# A nanobody against a DUF503 protein, residue by residue

We begin with a 113-residue nanobody resting against the strands and loops of its target, a DUF503 domain-containing protein from Bacillota. Every structure here is computed rather than measured, as is every judgment that a change strengthens, weakens or preserves binding.

Here is the target: MITAICNIEIYIYESNSLKDKRKVIKSLMNRIRERYNVSVSETDYNEKWNRAVISVAHVSNSRVLGEQIIDKVIDFIEKDGRVEITNTERMTY

And here is the starting design: QVQLQESGGGLVQAGGSLRLSCAASGNILAGNPAGWYRQAPGKEREFVAAIAANGRTRYADSVKGRFTISRDNAKNTVYLQMNSLKPEDTAVYYCASIGKDYWGQGTQVTVSS

Computed backbone of the complex, before any changes:
Amino acid sequence: MITAICNIEIYIYESNSLKDKRKVIKSLMNRIRERYNVSVSETDYNEKWNRAVISVAHVSNSRVLGEQIIDKVIDFIEKDGRVEITNTERMTY
Amino acid sequence: QVQLQESGGGLVQAGGSLRLSCAASGNILAGNPAGWYRQAPGKEREFVAAIAANGRTRYADSVKGRFTISRDNAKNTVYLQMNSLKPEDTAVYYCASIGKDYWGQGTQVTVSS
Repeated sequence: MITAICNIEIYIYESNSLKDKRKVIKSLMNRIRERYNVSVSETDYNEKWNRAVISVAHVSNSRVLGEQIIDKVIDFIEKDGRVEITNTERMTY
Repeated sequence: QVQLQESGGGLVQAGGSLRLSCAASGNILAGNPAGWYRQAPGKEREFVAAIAANGRTRYADSVKGRFTISRDNAKNTVYLQMNSLKPEDTAVYYCASIGKDYWGQGTQVTVSS
């Protein structure tokens, strides 16, 4: 059993409040869940108005599939246009 | 102590151009995402432009096609070329190291008609 995890730190370009950020983050996470077989949640900087960490997890028997799913999620976030990825941290268990 | 310093602001006529520079006392700009924001009196701070670590650029709709963000990693400097300036571009312009939460003190840009 392989668990692929990525912690993705993001910055929200046009946020001026926690409300602005939470709208963007909720929208982004919902779109990720719709497209990819992953668990996704905001896991850090919850009280910051202009940044967040989104954590993504995928479970399978394939390390390669897990890495590919994480790559697709990262690419999706980069193409969204509302956020900038400022750091990624990958883990496999 | 790490500081960001904006320069290049001033008074310019509508249709004119200015180039803003942002230099850092530490290497917090080279290889890191950076951006420009602006704030007019009594208004919220507004996103203007950003440049990612990989060089990809993003612009607010209000400035797209008129402004260009760029970076010189060797000089640890980020630039904002502002062309076809309009009175509504009048604001204090701030540079930021995105993700590091460092901000400059701002430079005034005033566009007269």

We number each chain sequentially, without an antibody scheme, and residues belong to the nanobody unless I assign them to the target.

Target Tyr13 lies among Phe47, Ala50, Arg58 and Ile98, while Tyr37 and Ile98 meet target Tyr11. Target Glu84 touches Pro33 and forms salt bridges with Arg56 and Arg58. Elsewhere, the framework hydrogen-bonds to target Asn16, and the CDR3 backbone to target Arg51. Each variant is made from the best design so far, which I call the parent sequence.

## The patch around target Tyr13

Our first variant combines Ala52 to Gly, Arg58 to Lys, Ile98 to Phe and Gly99 to Gln. Ala52 grazes target Glu84, Arg58 reaches target Tyr13, Glu78, Gly81 and Glu84, Ile98 lies against both target tyrosines, and Gly99 supplies the bond to target Arg51. One would expect this variant to bind more tightly than the start, and it becomes the parent sequence.

Phe98 now spans target Tyr11, Tyr13 and Glu84, and Gln99 hydrogen-bonds to the backbone of target Thr86. Lys58 keeps only target Tyr13 and Gly81, and Tyr37 loses its hydrogen bond to target Tyr11. Broader aromatic packing may outweigh those losses, though we cannot separate the four replacements.

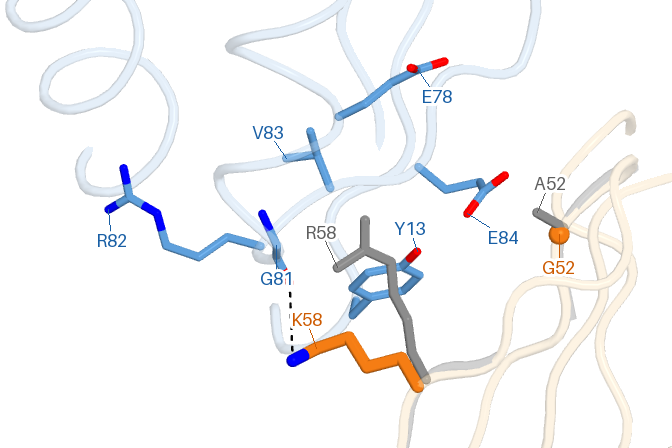
Arg58 to Lys and Ala52 to Gly near target Tyr13, Gly81 and Glu84, with old side chains gray, new ones orange and target residues blue. These views use one predicted model apiece and draw its polar contacts as dashes; the description keeps to bonds found in a majority of the models.

Now take Ala50 to Tyr with Gly52 to Ser. Ala50 rests against target Tyr13, and Gly52 just reaches target Glu84. With the parent sequence as the baseline, the pair lowers predicted affinity. No reliable placement emerges, so crowding by the larger side chains is only a guess.

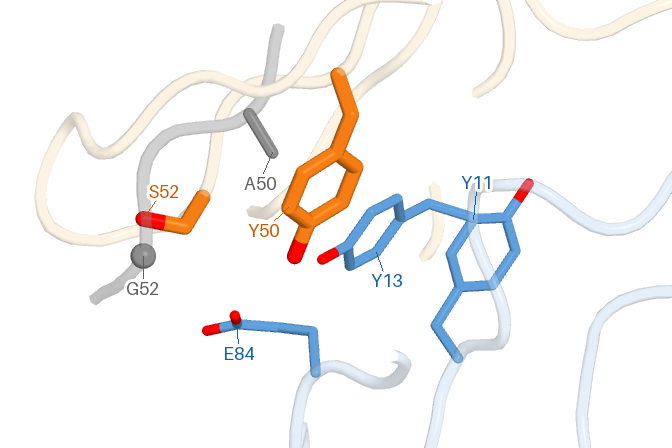
Ala50 to Tyr and Gly52 to Ser beside target Tyr11, Tyr13 and Glu84.

Next come Asn54 to Asp, Arg56 to Lys, Lys58 to Arg and Phe98 to Ile. Asn54 has no steady partner, Arg56 now brushes target Glu78, Lys58 meets target Tyr13 and Gly81, and Phe98 covers the target tyrosines. The computed verdict is greatly reduced binding, with the pose uncertain. Two replacements restore starting residues, which suggests that Lys58, Phe98 or both contribute to the earlier gain.

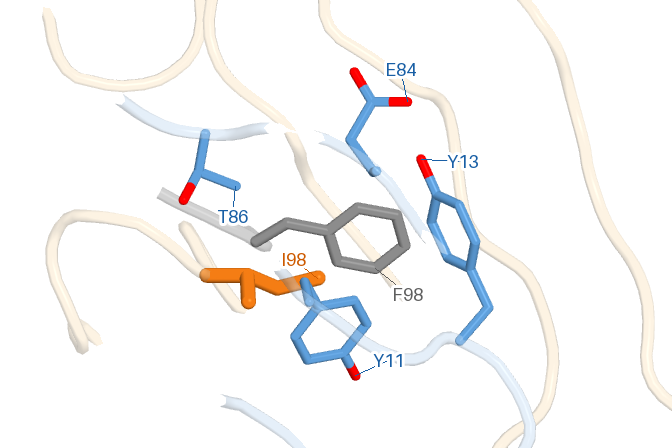
Phe98 to Ile with target Tyr11, Tyr13, Glu84 and Thr86.

Consider Gly52 to Asn, Arg56 to Lys, Lys58 to Val and Phe98 to Trp. The first two positions skim target Glu84 and Glu78 respectively, and the others share target Tyr13. One would expect this variant to bind far more weakly than the parent sequence. We have no dependable contacts to inspect, but valine cannot offer lysine's side-chain hydrogen bond, and tryptophan may fit the tyrosines poorly.

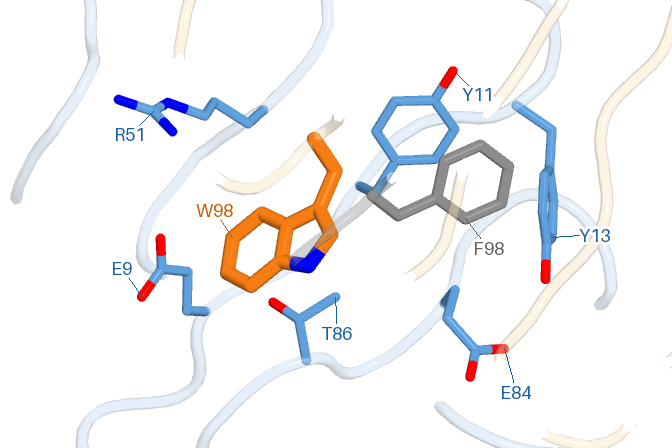
Phe98 to Trp among target Tyr11, Tyr13, Arg51 and Glu84.

Another combination is Pro33 to Asp, Gly52 to Ile, Arg56 to Lys and Phe98 to Leu. Pro33, Gly52 and Phe98 all border target Glu84, and Arg56 is by target Glu78. Against the parent sequence, these replacements sharply lower predicted affinity, and the nanobody finds no convincing position. Asp33 could repel target Glu84, and leucine lacks the flat face that phenylalanine presents to the tyrosines.

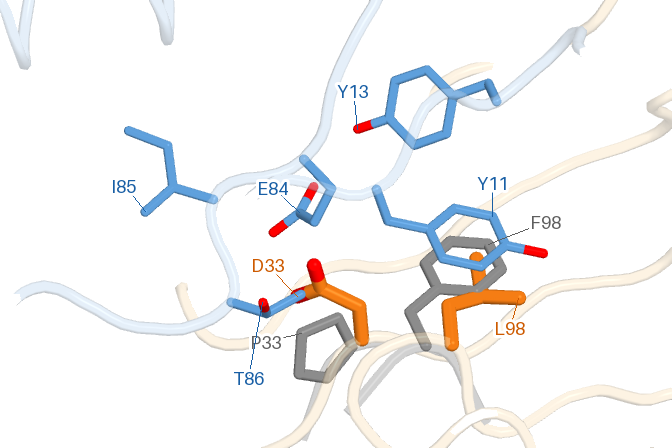
Phe98 to Leu and Pro33 to Asp, laid onto the earlier design's pose, near target Tyr11, Tyr13 and Glu84.

What about Ala50 to Leu with Arg56 to Lys? Alanine offers target Tyr13 a single methyl group, and the arginine only glances off target Glu78. The predicted verdict is improved binding, and both replacements carry forward.

Leu50 lies against target Tyr13, while Lys56 has no lasting contact. Pro33 gains contact with target Thr86, Lys58 forms a salt bridge with target Glu84, and Asp101 hydrogen-bonds to target Tyr11, although Gln99 loses its bond to target Thr86. Leucine plausibly fills the space beside the ring better. We also learn that Lys56, present in three losing variants, is tolerated in this setting.

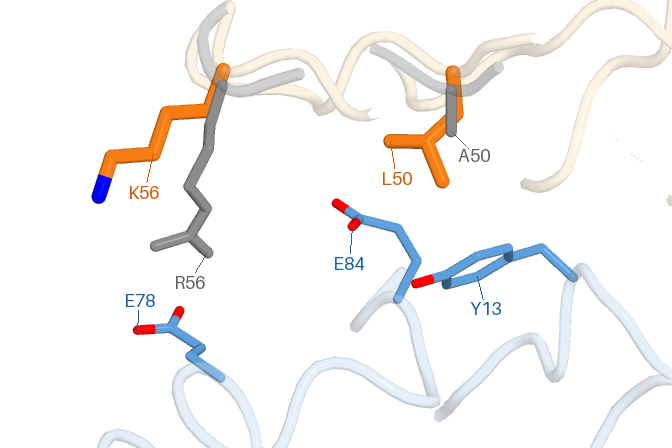
Ala50 to Leu and Arg56 to Lys with target Tyr13, Glu78 and Glu84.

## CDR1 and the target strand at Glu84

In CDR1 we have Gly31 to Leu and Pro33 to His. Gly31 has no regular target partner, while Pro33 leans on target Glu84 and Thr86. One would expect this variant to bind more tightly than the parent sequence, so we keep both.

His33 preserves that packing and adds a hydrogen bond to target Glu84, something proline's side chain cannot do. Leu31 makes no steady contact, so histidine is the likelier contributor, though it is never tested alone.

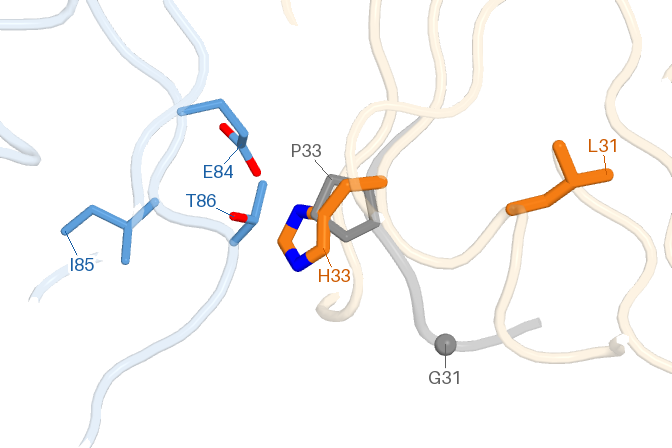
Pro33 to His and Gly31 to Leu with target Glu84, Ile85 and Thr86.

Now we combine Leu29 to Asp, Asn32 to Glu, Asn54 to Gly and Lys100 to Tyr. Lys100 lightly touches target Arg51, and the others have no consistent contact. With the parent sequence as the baseline, this set raises predicted affinity, and all four carry forward.

The new residues engage the target no more than the old ones, but His33 gains a hydrogen bond to the backbone of target Ile85. Altered loop shape or a more negative charge might help; direct contacts at the replaced positions do not explain the gain.

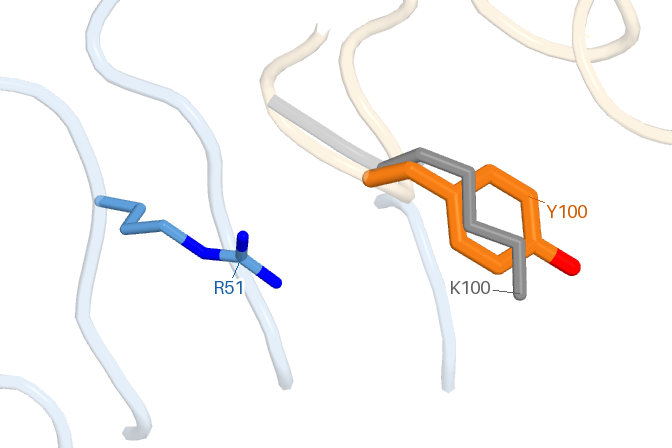
Lys100 to Tyr beside target Arg51.

Then there is His33 to Tyr, Leu50 to His, Ala53 to Arg and Gln99 to Leu. His33 holds the target strand from Glu84 to Thr86, Leu50 meets target Tyr13, and Ala53 grazes target Glu84. Gln99 by now touches target Thr86 and bonds through its backbone to target Arg51. The modelled verdict is much reduced binding, without a trustworthy pose. Tyrosine may be unable to reproduce histidine's hydrogen-bond geometry, and His50 brings polarity to a packing position.

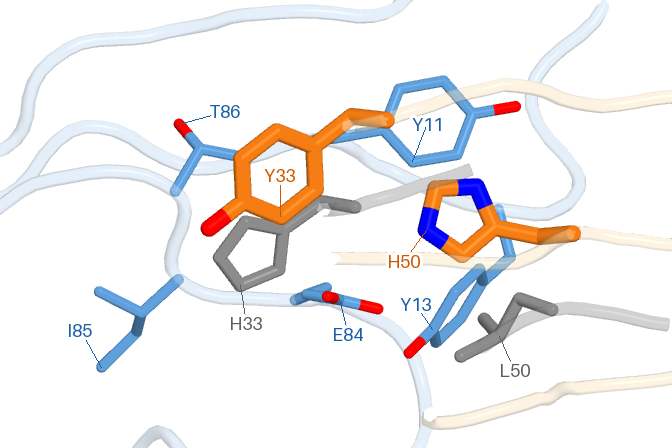
His33 to Tyr and Leu50 to His near target Tyr13, Glu84, Ile85 and Thr86.

## Where CDR3 and CDR2 meet the target

Within CDR3, take Phe98 to Tyr and Gln99 to Tyr. Phe98 contacts target Tyr11, Tyr13 and Glu84, and Gln99 contacts target Arg51 and Thr86. One would expect far weaker binding than with the parent sequence. The arrangement is unresolved. Position 98 gains only a hydroxyl, which could be costly to bury, but the new ring at 99 could equally be responsible.

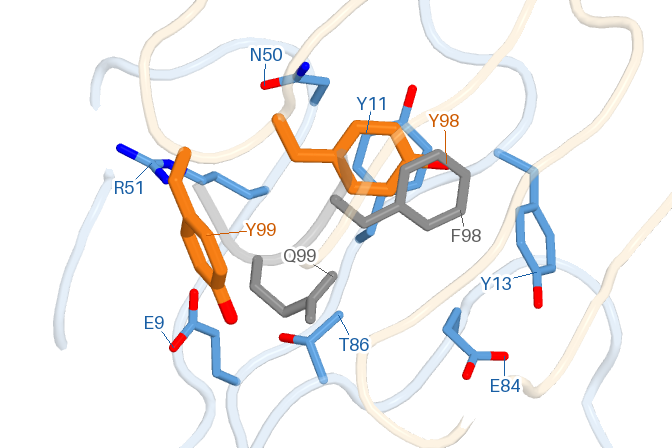
Phe98 to Tyr and Gln99 to Tyr with target Tyr11, Tyr13, Arg51 and Thr86.

Our next variant has Leu50 to Phe, Gly52 to Leu, Ala53 to Leu and Asp101 to Ser. Leu50 adjoins target Tyr13, and Gly52 and Ala53 skim target Glu84. Asp101 hydrogen-bonds to target Tyr11 and Asn50 and rests against target Arg51. Relative to the parent sequence, these replacements greatly lower predicted affinity.

The nanobody shifts. Phe50, Leu52 and Lys56 engage target Glu84, and Ser101 bonds to target Trp49 and Asn50. His33 now touches target Tyr11 and loses its bonds to target Glu84 and Ile85. Added bulk in CDR2 may displace the histidine, and the new contacts apparently do not compensate.

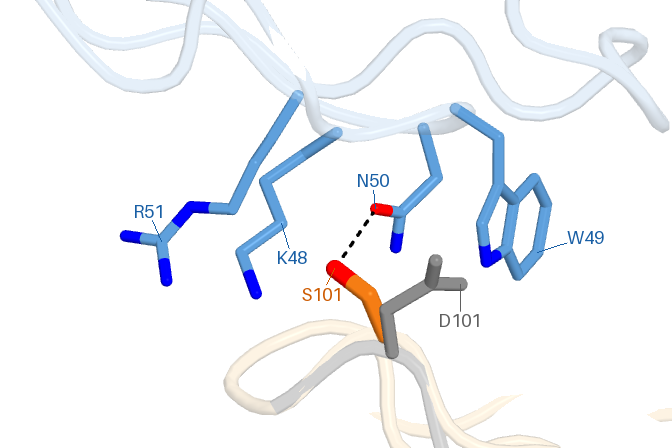
Asp101 to Ser, with the old binder laid onto the new pose, near target Trp49, Asn50 and Arg51.

Suppose instead we make Leu50 to Val, Gly52 to Leu, Phe98 to Arg and Asp101 to Asn. The first three cover target Tyr11, Tyr13 and Glu84 between them, and Asp101 bonds to target Tyr11 and Asn50. The computed verdict is greatly reduced binding. No clear docking results, but valine shortens the reach at 50, and arginine puts a charge where a nonpolar ring sits; either could hurt.

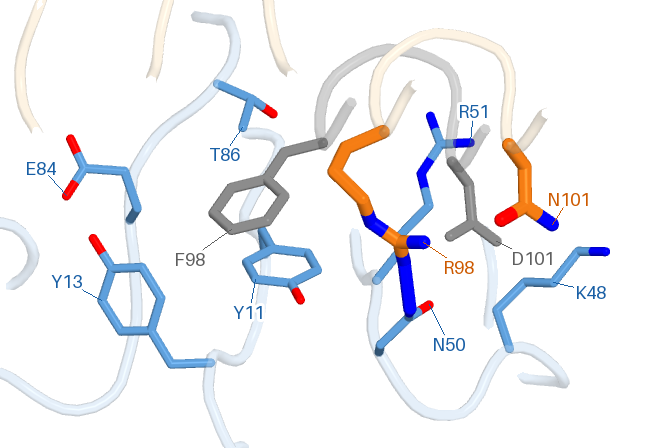
Phe98 to Arg and Asp101 to Asn among target Tyr11, Tyr13, Asn50 and Arg51.

Now try Phe98 to Pro with Gln99 to Gly, changing the ring against the target tyrosines and its neighbour against target Thr86. One would expect this variant to bind much more weakly than the parent sequence. Its placement is doubtful. Both replacements remove packing surface and change backbone preferences, so CDR3 may lose its shape too.

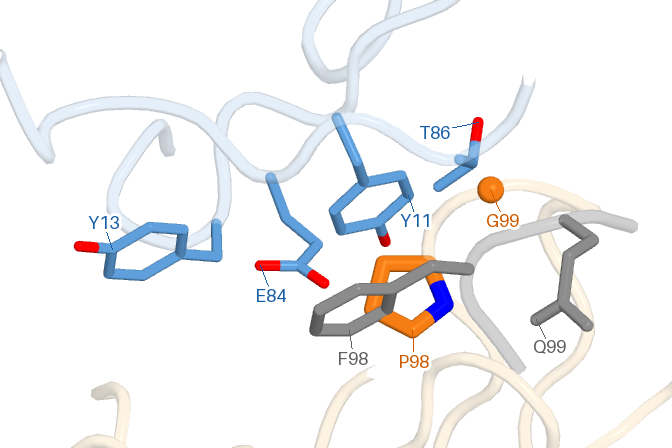
Phe98 to Pro and Gln99 to Gly, laid onto the earlier design's pose, with target Tyr11, Tyr13 and Thr86.

We turn to Leu50 to Gln, Phe98 to Leu, Gln99 to Asn and Tyr100 to Lys. Leu50 and Phe98 share target Tyr13, while Gln99 bonds to target Arg51 and Tyr100 brushes it. Taking the parent sequence as the baseline, predicted affinity falls steeply, and the contacts cannot be read reliably. A reasonable inference is that target Tyr13 loses nonpolar cover from two residues at once.

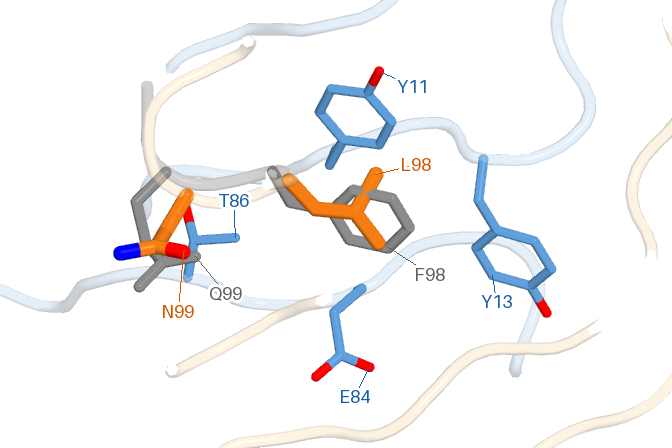
Phe98 to Leu and Gln99 to Asn, laid onto the earlier design's pose, near target Tyr11, Tyr13 and Thr86.

## Around the target loops at Gly81 and Asn50

Here we pair Lys58 to Tyr with Tyr100 to Arg. In this parent sequence Lys58 hydrogen-bonds to the backbone of target Gly81, and Tyr100 just reaches target Arg51. The predicted verdict is far poorer binding, with no settled pose. A rigid ring may miss the backbone that flexible lysine reaches, and Arg100 could repel target Arg51.

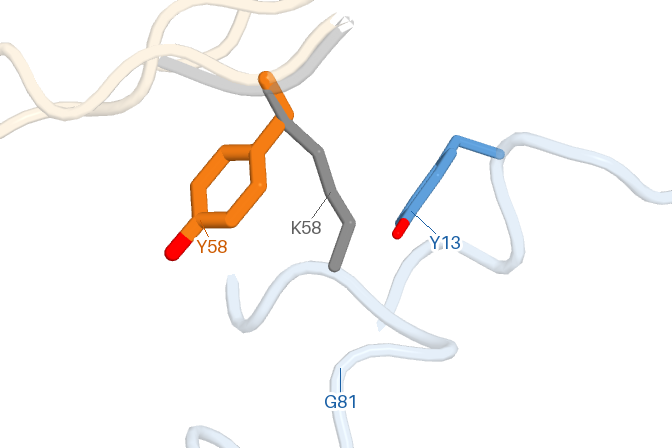
Lys58 to Tyr, laid onto the earlier design's pose, beside target Tyr13 and Gly81.

Next is Gly52 to Leu with Tyr100 to Ile. The old residues make only glancing contact, with target Glu84 and Arg51 respectively. One would expect this variant to bind far more weakly than the parent sequence.

Leu52 presses against target Glu84, Lys56 and Lys58 form salt bridges with it, and Asp101 forms one with target Lys48. Yet His33 loses its hold on target Glu84 and Ile85. We saw that loss with Leu52 in the shifted complex too, which suggests that bulk at 52 competes with the histidine.

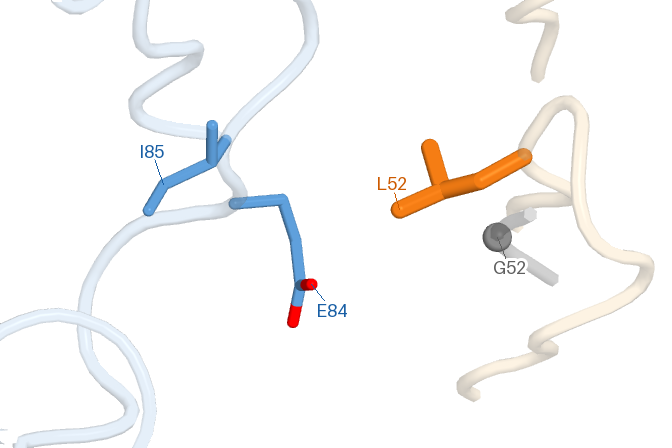
Gly52 to Leu beside target Glu84 and Ile85.

Consider Ala53 to Leu, Phe98 to Gln, Tyr100 to Gly and Asp101 to Glu. Ala53 and Tyr100 graze target Glu84 and Arg51 respectively, Phe98 covers the target tyrosines, and Asp101 bonds to target Tyr11 and Asn50. Against the parent sequence, the set greatly lowers modelled affinity. Without a credible pose, I can only suggest that the lost ring and the longer acid fit poorly around target Tyr11.

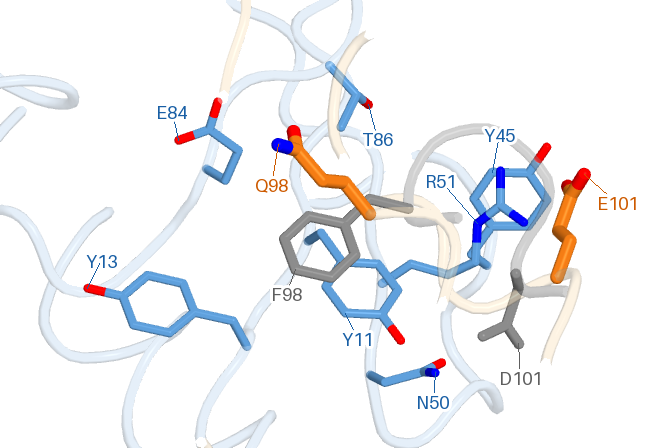
Phe98 to Gln and Asp101 to Glu, laid onto the earlier design's pose, with target Tyr11, Tyr13, Asn50 and Arg51.

Now take Phe98 to Trp with Asp101 to Gly. Both old residues engage target Tyr11, one by packing and the other by a hydrogen bond. The computed verdict is much reduced binding, and the geometry stays uncertain. Glycine removes the bonding carboxylate, and the larger ring may again be a poor match.

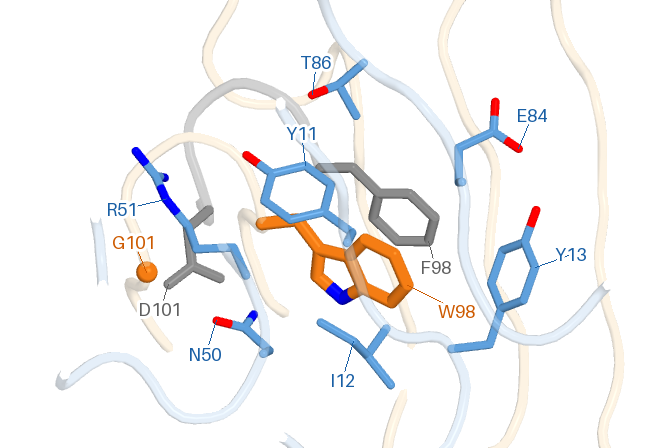
Phe98 to Trp and Asp101 to Gly near target Tyr11, Tyr13, Asn50 and Arg51.

## The whole interface

Our best design is the variant that introduces Asp29, Glu32, Gly54 and Tyr100, inheriting Leu31, His33, Leu50, Gly52, Lys56, Lys58, Phe98 and Gln99. It is predicted to bind far better than the start, although confidence in its modelled interface is moderate.

Its sequence is: QVQLQESGGGLVQAGGSLRLSCAASGNIDALEHAGWYRQAPGKEREFVALIGAGGKTKYADSVKGRFTISRDNAKNTVYLQMNSLKPEDTAVYYCASFQYDYWGQGTQVTVSS

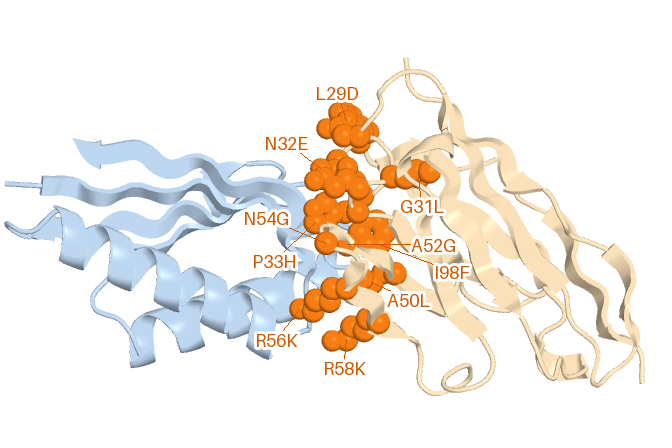
The final complex, with the target pale blue, the binder pale orange and side chains that differ from the start as orange spheres.

So what does this target want? The predictions favor closely fitted nonpolar packing around its Tyr11 and Tyr13, from Phe98 and Leu50 together with framework Tyr37 and Phe47. Around that patch they favor well-placed hydrogen bonds: His33 to target Glu84 and Ile85, Lys58 to target Gly81, Asp101 to target Tyr11 and Asn50, and the backbones of Gln99 and Arg45 to target Arg51 and Asn16 respectively.

Because replacements always come in groups, advice on single positions is inference. Still, every variant that replaces Phe98 or enlarges Gly52 fares worse, as do those with an aromatic, polar or beta-branched residue at 50. The predictions therefore favor a plain phenyl ring at 98, leucine at 50 and glycine at 52, and they argue against trading the hydrogen bonds of His33 for extra salt bridges.